The target is Cyclase.

Target sequence: MAYIYARHEVESYERWERVHEANAETRAAHGSLGSTVYRPTRGRDEAGTEVVLVVLEVADDRLDEMLAYSRSSELRETMEAAGVVGIRDSAVVEKVHEMDA

Starting binder: GDERMILTKEELEELAREVVEKYGEEYTASVRVSSEGEYYVYFDSDADGFKFYRRFRPVDADQVEVARRRLEEALEDLAKYR

Every structure and binding outcome here comes from prediction, not from measurement.

Problem: The starting binder is the first template, the design to beat. What follows from changing Y to H at position 40, on its second strand?

Solution: Predicted affinity is far lower. Y40 rests against target E80 and hydrogen-bonds to the target backbone at V84, while the variant cannot be placed reliably. A smaller, more polar ring may cover this surface poorly.

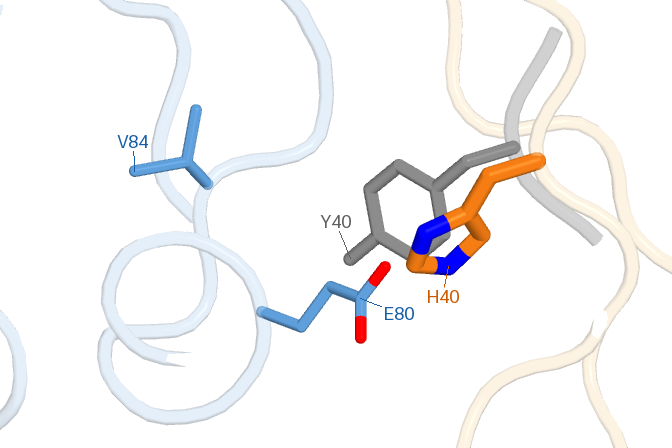
Y to H at position 40 is shown near target E80 and V84, with the old side chain gray, the new one orange and target residues blue. The close-ups each come from a single predicted structure, whose polar contacts are dashed; the discussion ignores those that don't recur across predictions.

Problem: How does R to E at position 32, on the first strand, compare?

Solution: It scores far below the template. R32 lies against target R76 and forms a salt bridge with target E80. Reversing the charge probably turns that attraction into repulsion, and no dependable complex emerges.

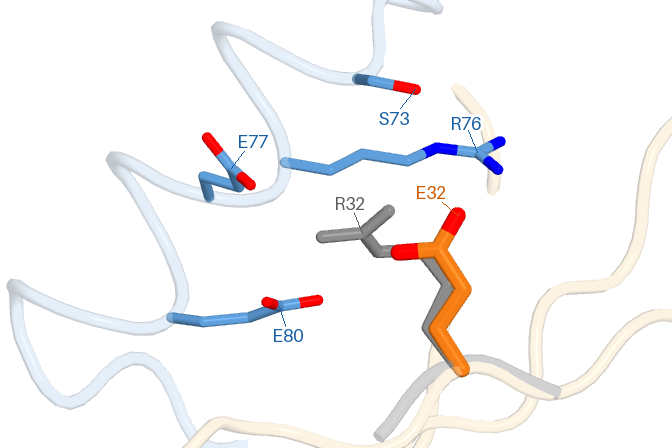
R to E at position 32 is overlaid on the template's pose, beside target R76, E77 and E80.

Problem: What about two loop changes, E to R at position 36 and R to E at position 57?

Solution: A much weaker binder is expected, and its placement is uncertain. E36 only grazes target R15, whereas R57 forms a salt bridge with target E11. Both changes could bring like charges together, so neither can be blamed alone.

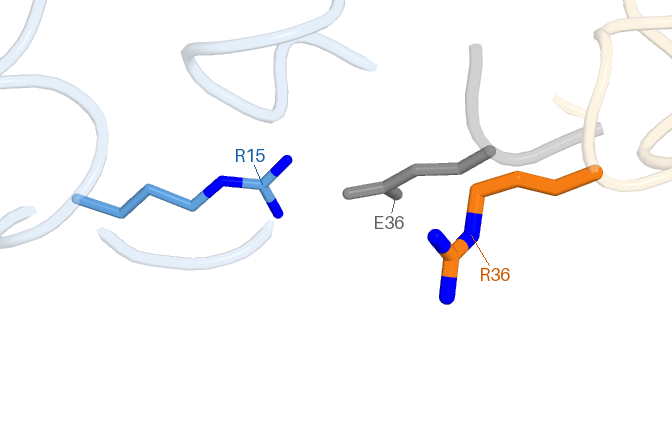
E to R at position 36 is shown with target R15.

Problem: What happens with G to S at position 49, on the third strand?

Solution: This is predicted to diminish binding sharply, leaving no convincing complex. G49 makes only slight contact with target R71, which hardly explains the loss. Glycine may allow a backbone shape or close approach that serine cannot.

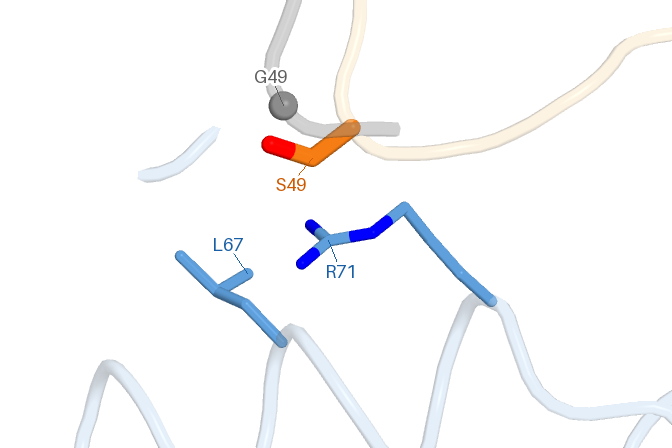
G to S at position 49 is shown near target L67 and R71.

Problem: Further along that strand, what does Y to M at position 53 do?

Solution: Predicted affinity is higher, and this becomes the template. M53 keeps tyrosine's contacts with target V84, G86 and I87 and adds a backbone-to-backbone hydrogen bond with I87. A flexible, nonpolar side chain may let the two strands pair more closely. Elsewhere a few contacts fade, but binder K51 gains a hydrogen bond to the target's S90 backbone, and binder D77 a salt bridge with target R88.

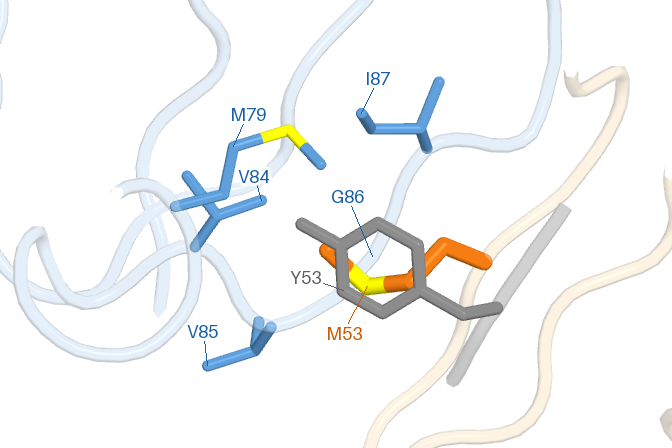
Y to M at position 53 is shown with target V84, G86 and I87.

Problem: Suppose we combine R to N at position 32 with D to S at position 77, in the second helix?

Solution: The pair scores below the template. N32 hydrogen-bonds to target E80 but lacks arginine's salt bridge there and its contacts with target S73 and R76. S77 gives up the bridge to target R88. Either lost charge pair could matter, and new contacts elsewhere apparently do not compensate.

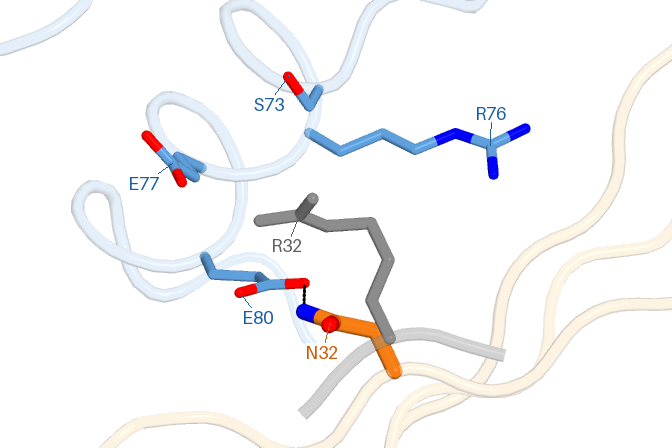
R to N at position 32 is shown among target S73, R76, E77 and E80.

Problem: What comes of D to S at position 46, in a loop?

Solution: Predicted affinity is much lower. D46 merely brushes target R71, and S46 has no lasting contact. The binder shifts, parting its F50 from target S70 and I87 and its K51 from target S90. So faint an original contact does not explain this, though the aspartate may steady the loop.

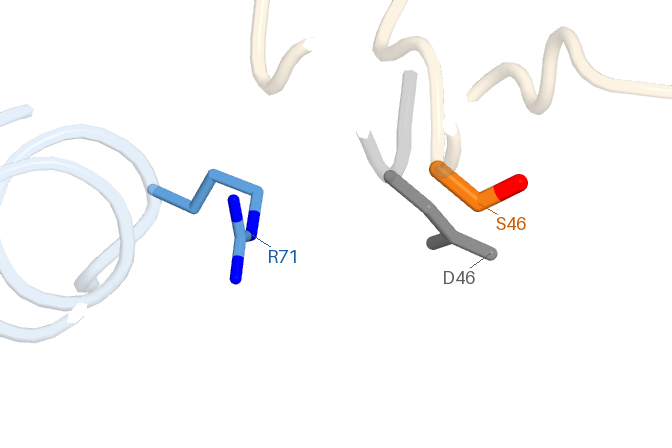
D to S at position 46 is shown beside target R71.

Problem: How does the third strand respond to R to A at position 55?

Solution: The variant falls far below the template, with no trustworthy binding arrangement. R55 forms a salt bridge with target E11, leans on target V85 and pairs with its backbone. Alanine could still make the backbone bond, so the long, charged side chain is probably what counts.

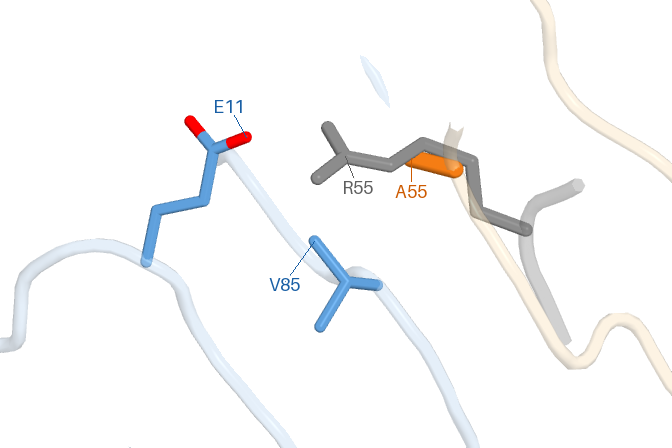
R to A at position 55 is shown with target E11 and V85.

Problem: What if K to Q at position 51 accompanies R to E at position 55?

Solution: Together they are predicted to diminish binding greatly, and the docking becomes unreliable. K51's bond to the target's S90 backbone is at stake, and E55 would face target E11 with a like charge. Since losing R55 alone is so costly, this step says little about glutamine.

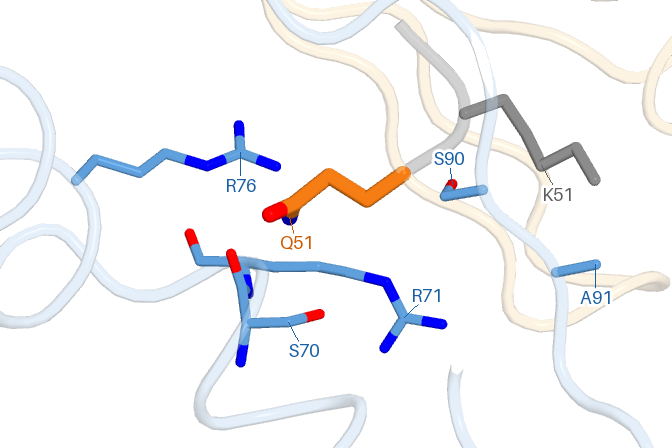
K to Q at position 51 is overlaid on the template's pose, near target R71, R76 and S90.

Problem: And K to F at position 51, by itself?

Solution: This is expected to be a stronger binder, and it is carried forward. F51 bonds to target S90 through its backbone and nestles against target S70, R76, M79 and I87. The ring likely fills a partly nonpolar space between the target's helix and strand, where lysine's charge would sit uneasily near R76. Neighbouring binder F50 loses its contacts with S70 and I87.

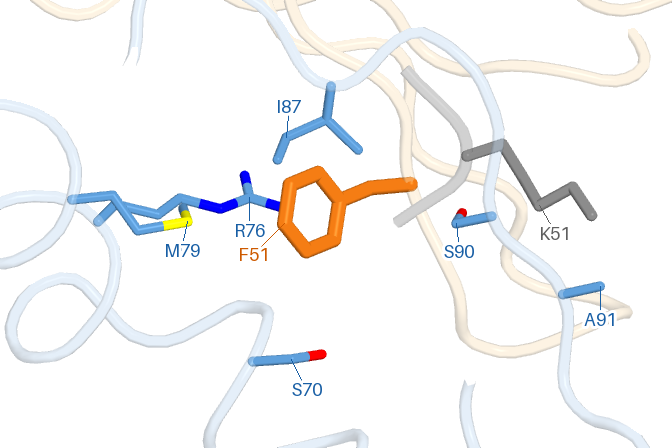
K to F at position 51 is shown among target S70, R76, M79, I87 and S90.

Problem: What results from Y to F at position 40 with F to T at position 50?

Solution: The combination is predicted to boost binding and becomes the template. F40 keeps the contact with target E80, and by now Y40 no longer bonds to target V84, so its hydroxyl seems dispensable. T50 retains the contact with target S90 and adds A91, and threonine generally suits strands. The credit cannot be divided between them.

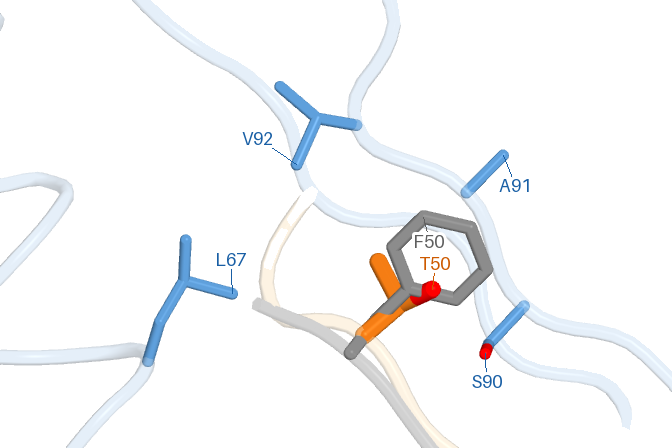
F to T at position 50 is shown near target S90, A91 and V92.

Problem: Where do Y to E at position 42, on the second strand, and R to L at position 55 leave us?

Solution: Predicted affinity is far lower, and no credible complex forms. Y42 lies along target R76 and hydrogen-bonds to target E80, which glutamate might repel. Leucine cannot replace R55's salt bridge with target E11. Either change could be responsible.

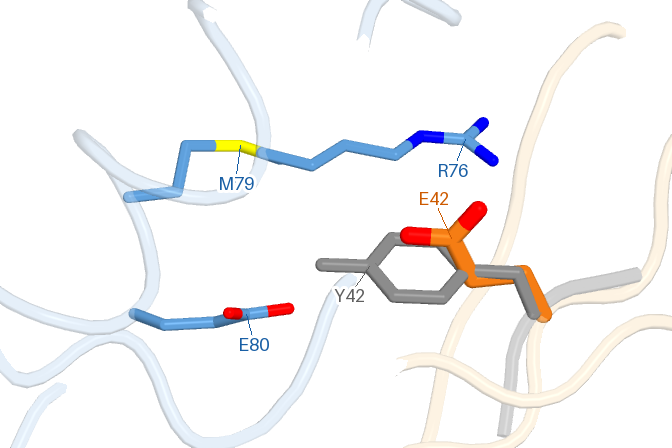
Y to E at position 42 is overlaid on the template's pose, by target R76, M79 and E80.

Problem: What is the effect of T to S at position 50?

Solution: Serine scores below threonine. T50 sits against target S90 and A91, while S50 only skims target R71 and S90. Binder G49 loses its backbone bond to R71, and binder F51 its contact with target R76, although binder D44 and D46 gain salt bridges to R71. Threonine's methyl group may help seat this stretch of strand.

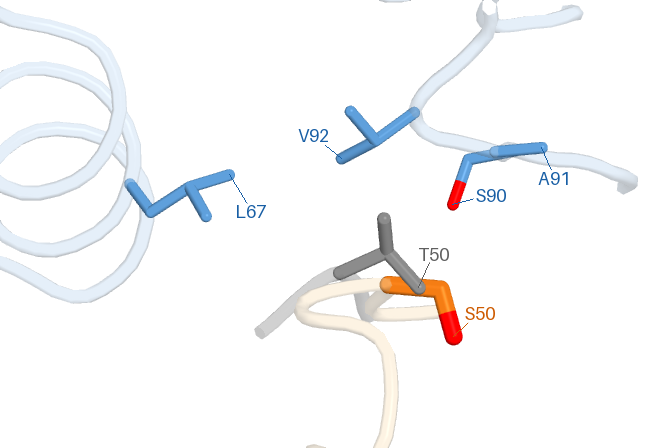
T to S at position 50 is shown near target S90, A91 and V92.

Problem: How does F to V at position 52, also on the third strand, fare?

Solution: Predicted affinity is higher, making this the new template. F52 has only glancing contact with target I87, and V52 is similarly light against I87, R88 and D89. The clearer gain lies elsewhere, as binder K80 forms a salt bridge with target D89, despite nearing the positive target R7. Removing the bulky ring may let the binder's second helix approach.

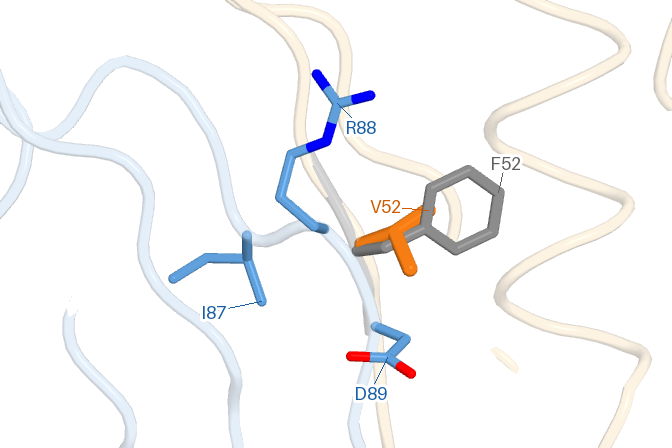
F to V at position 52 is shown with target I87, R88 and D89.

Problem: What do Y to Q at position 42 and D to E at position 77 do together?

Solution: They are expected to give a far weaker binder. Q42 loses tyrosine's hydrogen bond to target E80 and scarcely reaches target R76. Binder E77, unlike the lightly engaged D77, brings its negative charge close to target D89. Binder R32 and M53 also shed contacts. Both the missing ring and the repulsion are plausible causes.

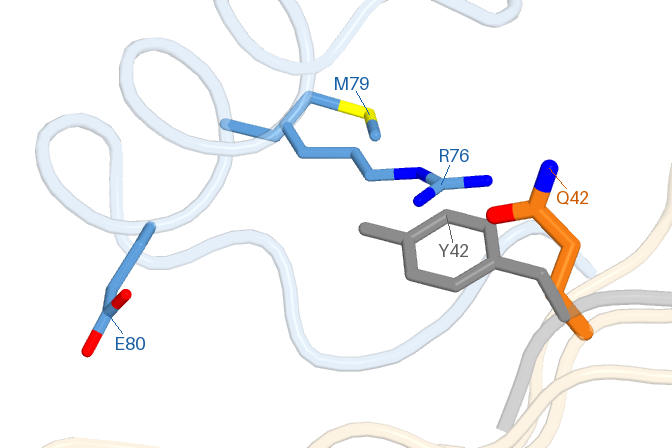
Y to Q at position 42 is shown with target R76, M79 and E80.

Problem: What about R to Q at position 54, on the third strand?

Solution: This is predicted to diminish binding. R54 lies against target R88 and hydrogen-bonds to the target backbone at I87 and R88, whereas Q54 only brushes V85, G86 and R88. Those bonds apparently outweigh the cost of two neighbouring positive charges.

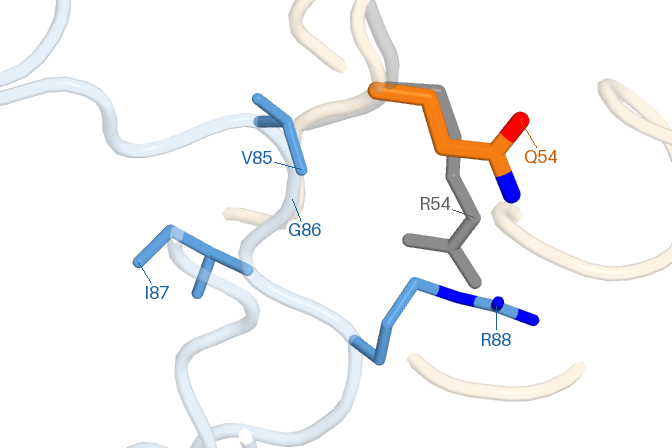
R to Q at position 54 is shown along target V85, G86, I87 and R88.

The best design overall is the template from step 14, which scores far above the start and has a confidently predicted interface. It carries Y to F at position 40, F to T at 50, K to F at 51, F to V at 52 and Y to M at 53.

Final binder: GDERMILTKEELEELAREVVEKYGEEYTASVRVSSEGEYFVYFDSDADGTFVMRRFRPVDADQVEVARRRLEEALEDLAKYR

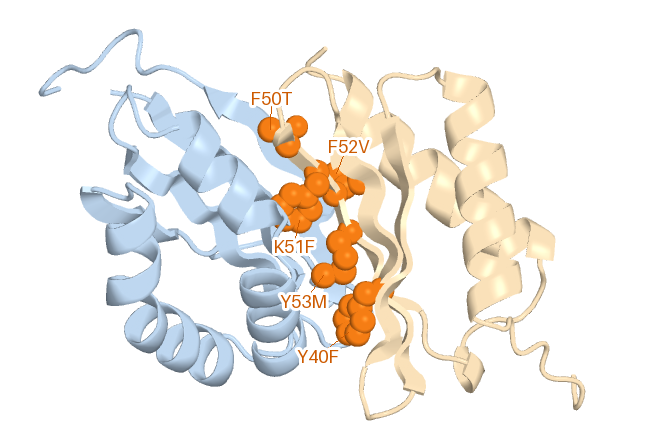
The final complex shows the target in pale blue and the binder in pale orange, with side chains that differ from the start as orange spheres.

The predictions favor a binder whose third strand pairs with the target's strand from V85 to S90. That binder strand does best with glycine at 49, threonine at 50, an aromatic ring at 51 between target M79 and I87, compact valine at 52 and flexible, nonpolar methionine at 53. Arginine suits 54 for bonding to the target backbone, and 55 for pairing with target E11. Against the target's R76 and E80, the binder is best served by arginine at 32 and phenylalanine or tyrosine at 40.

The predictions also favor keeping binder D46 and, on evidence from paired changes only, Y42 and R57. They argue against histidine at 40, trimming the side chains at 50, 54 or 55, and placing negative charges near target E80 or, less certainly, E11 and D89.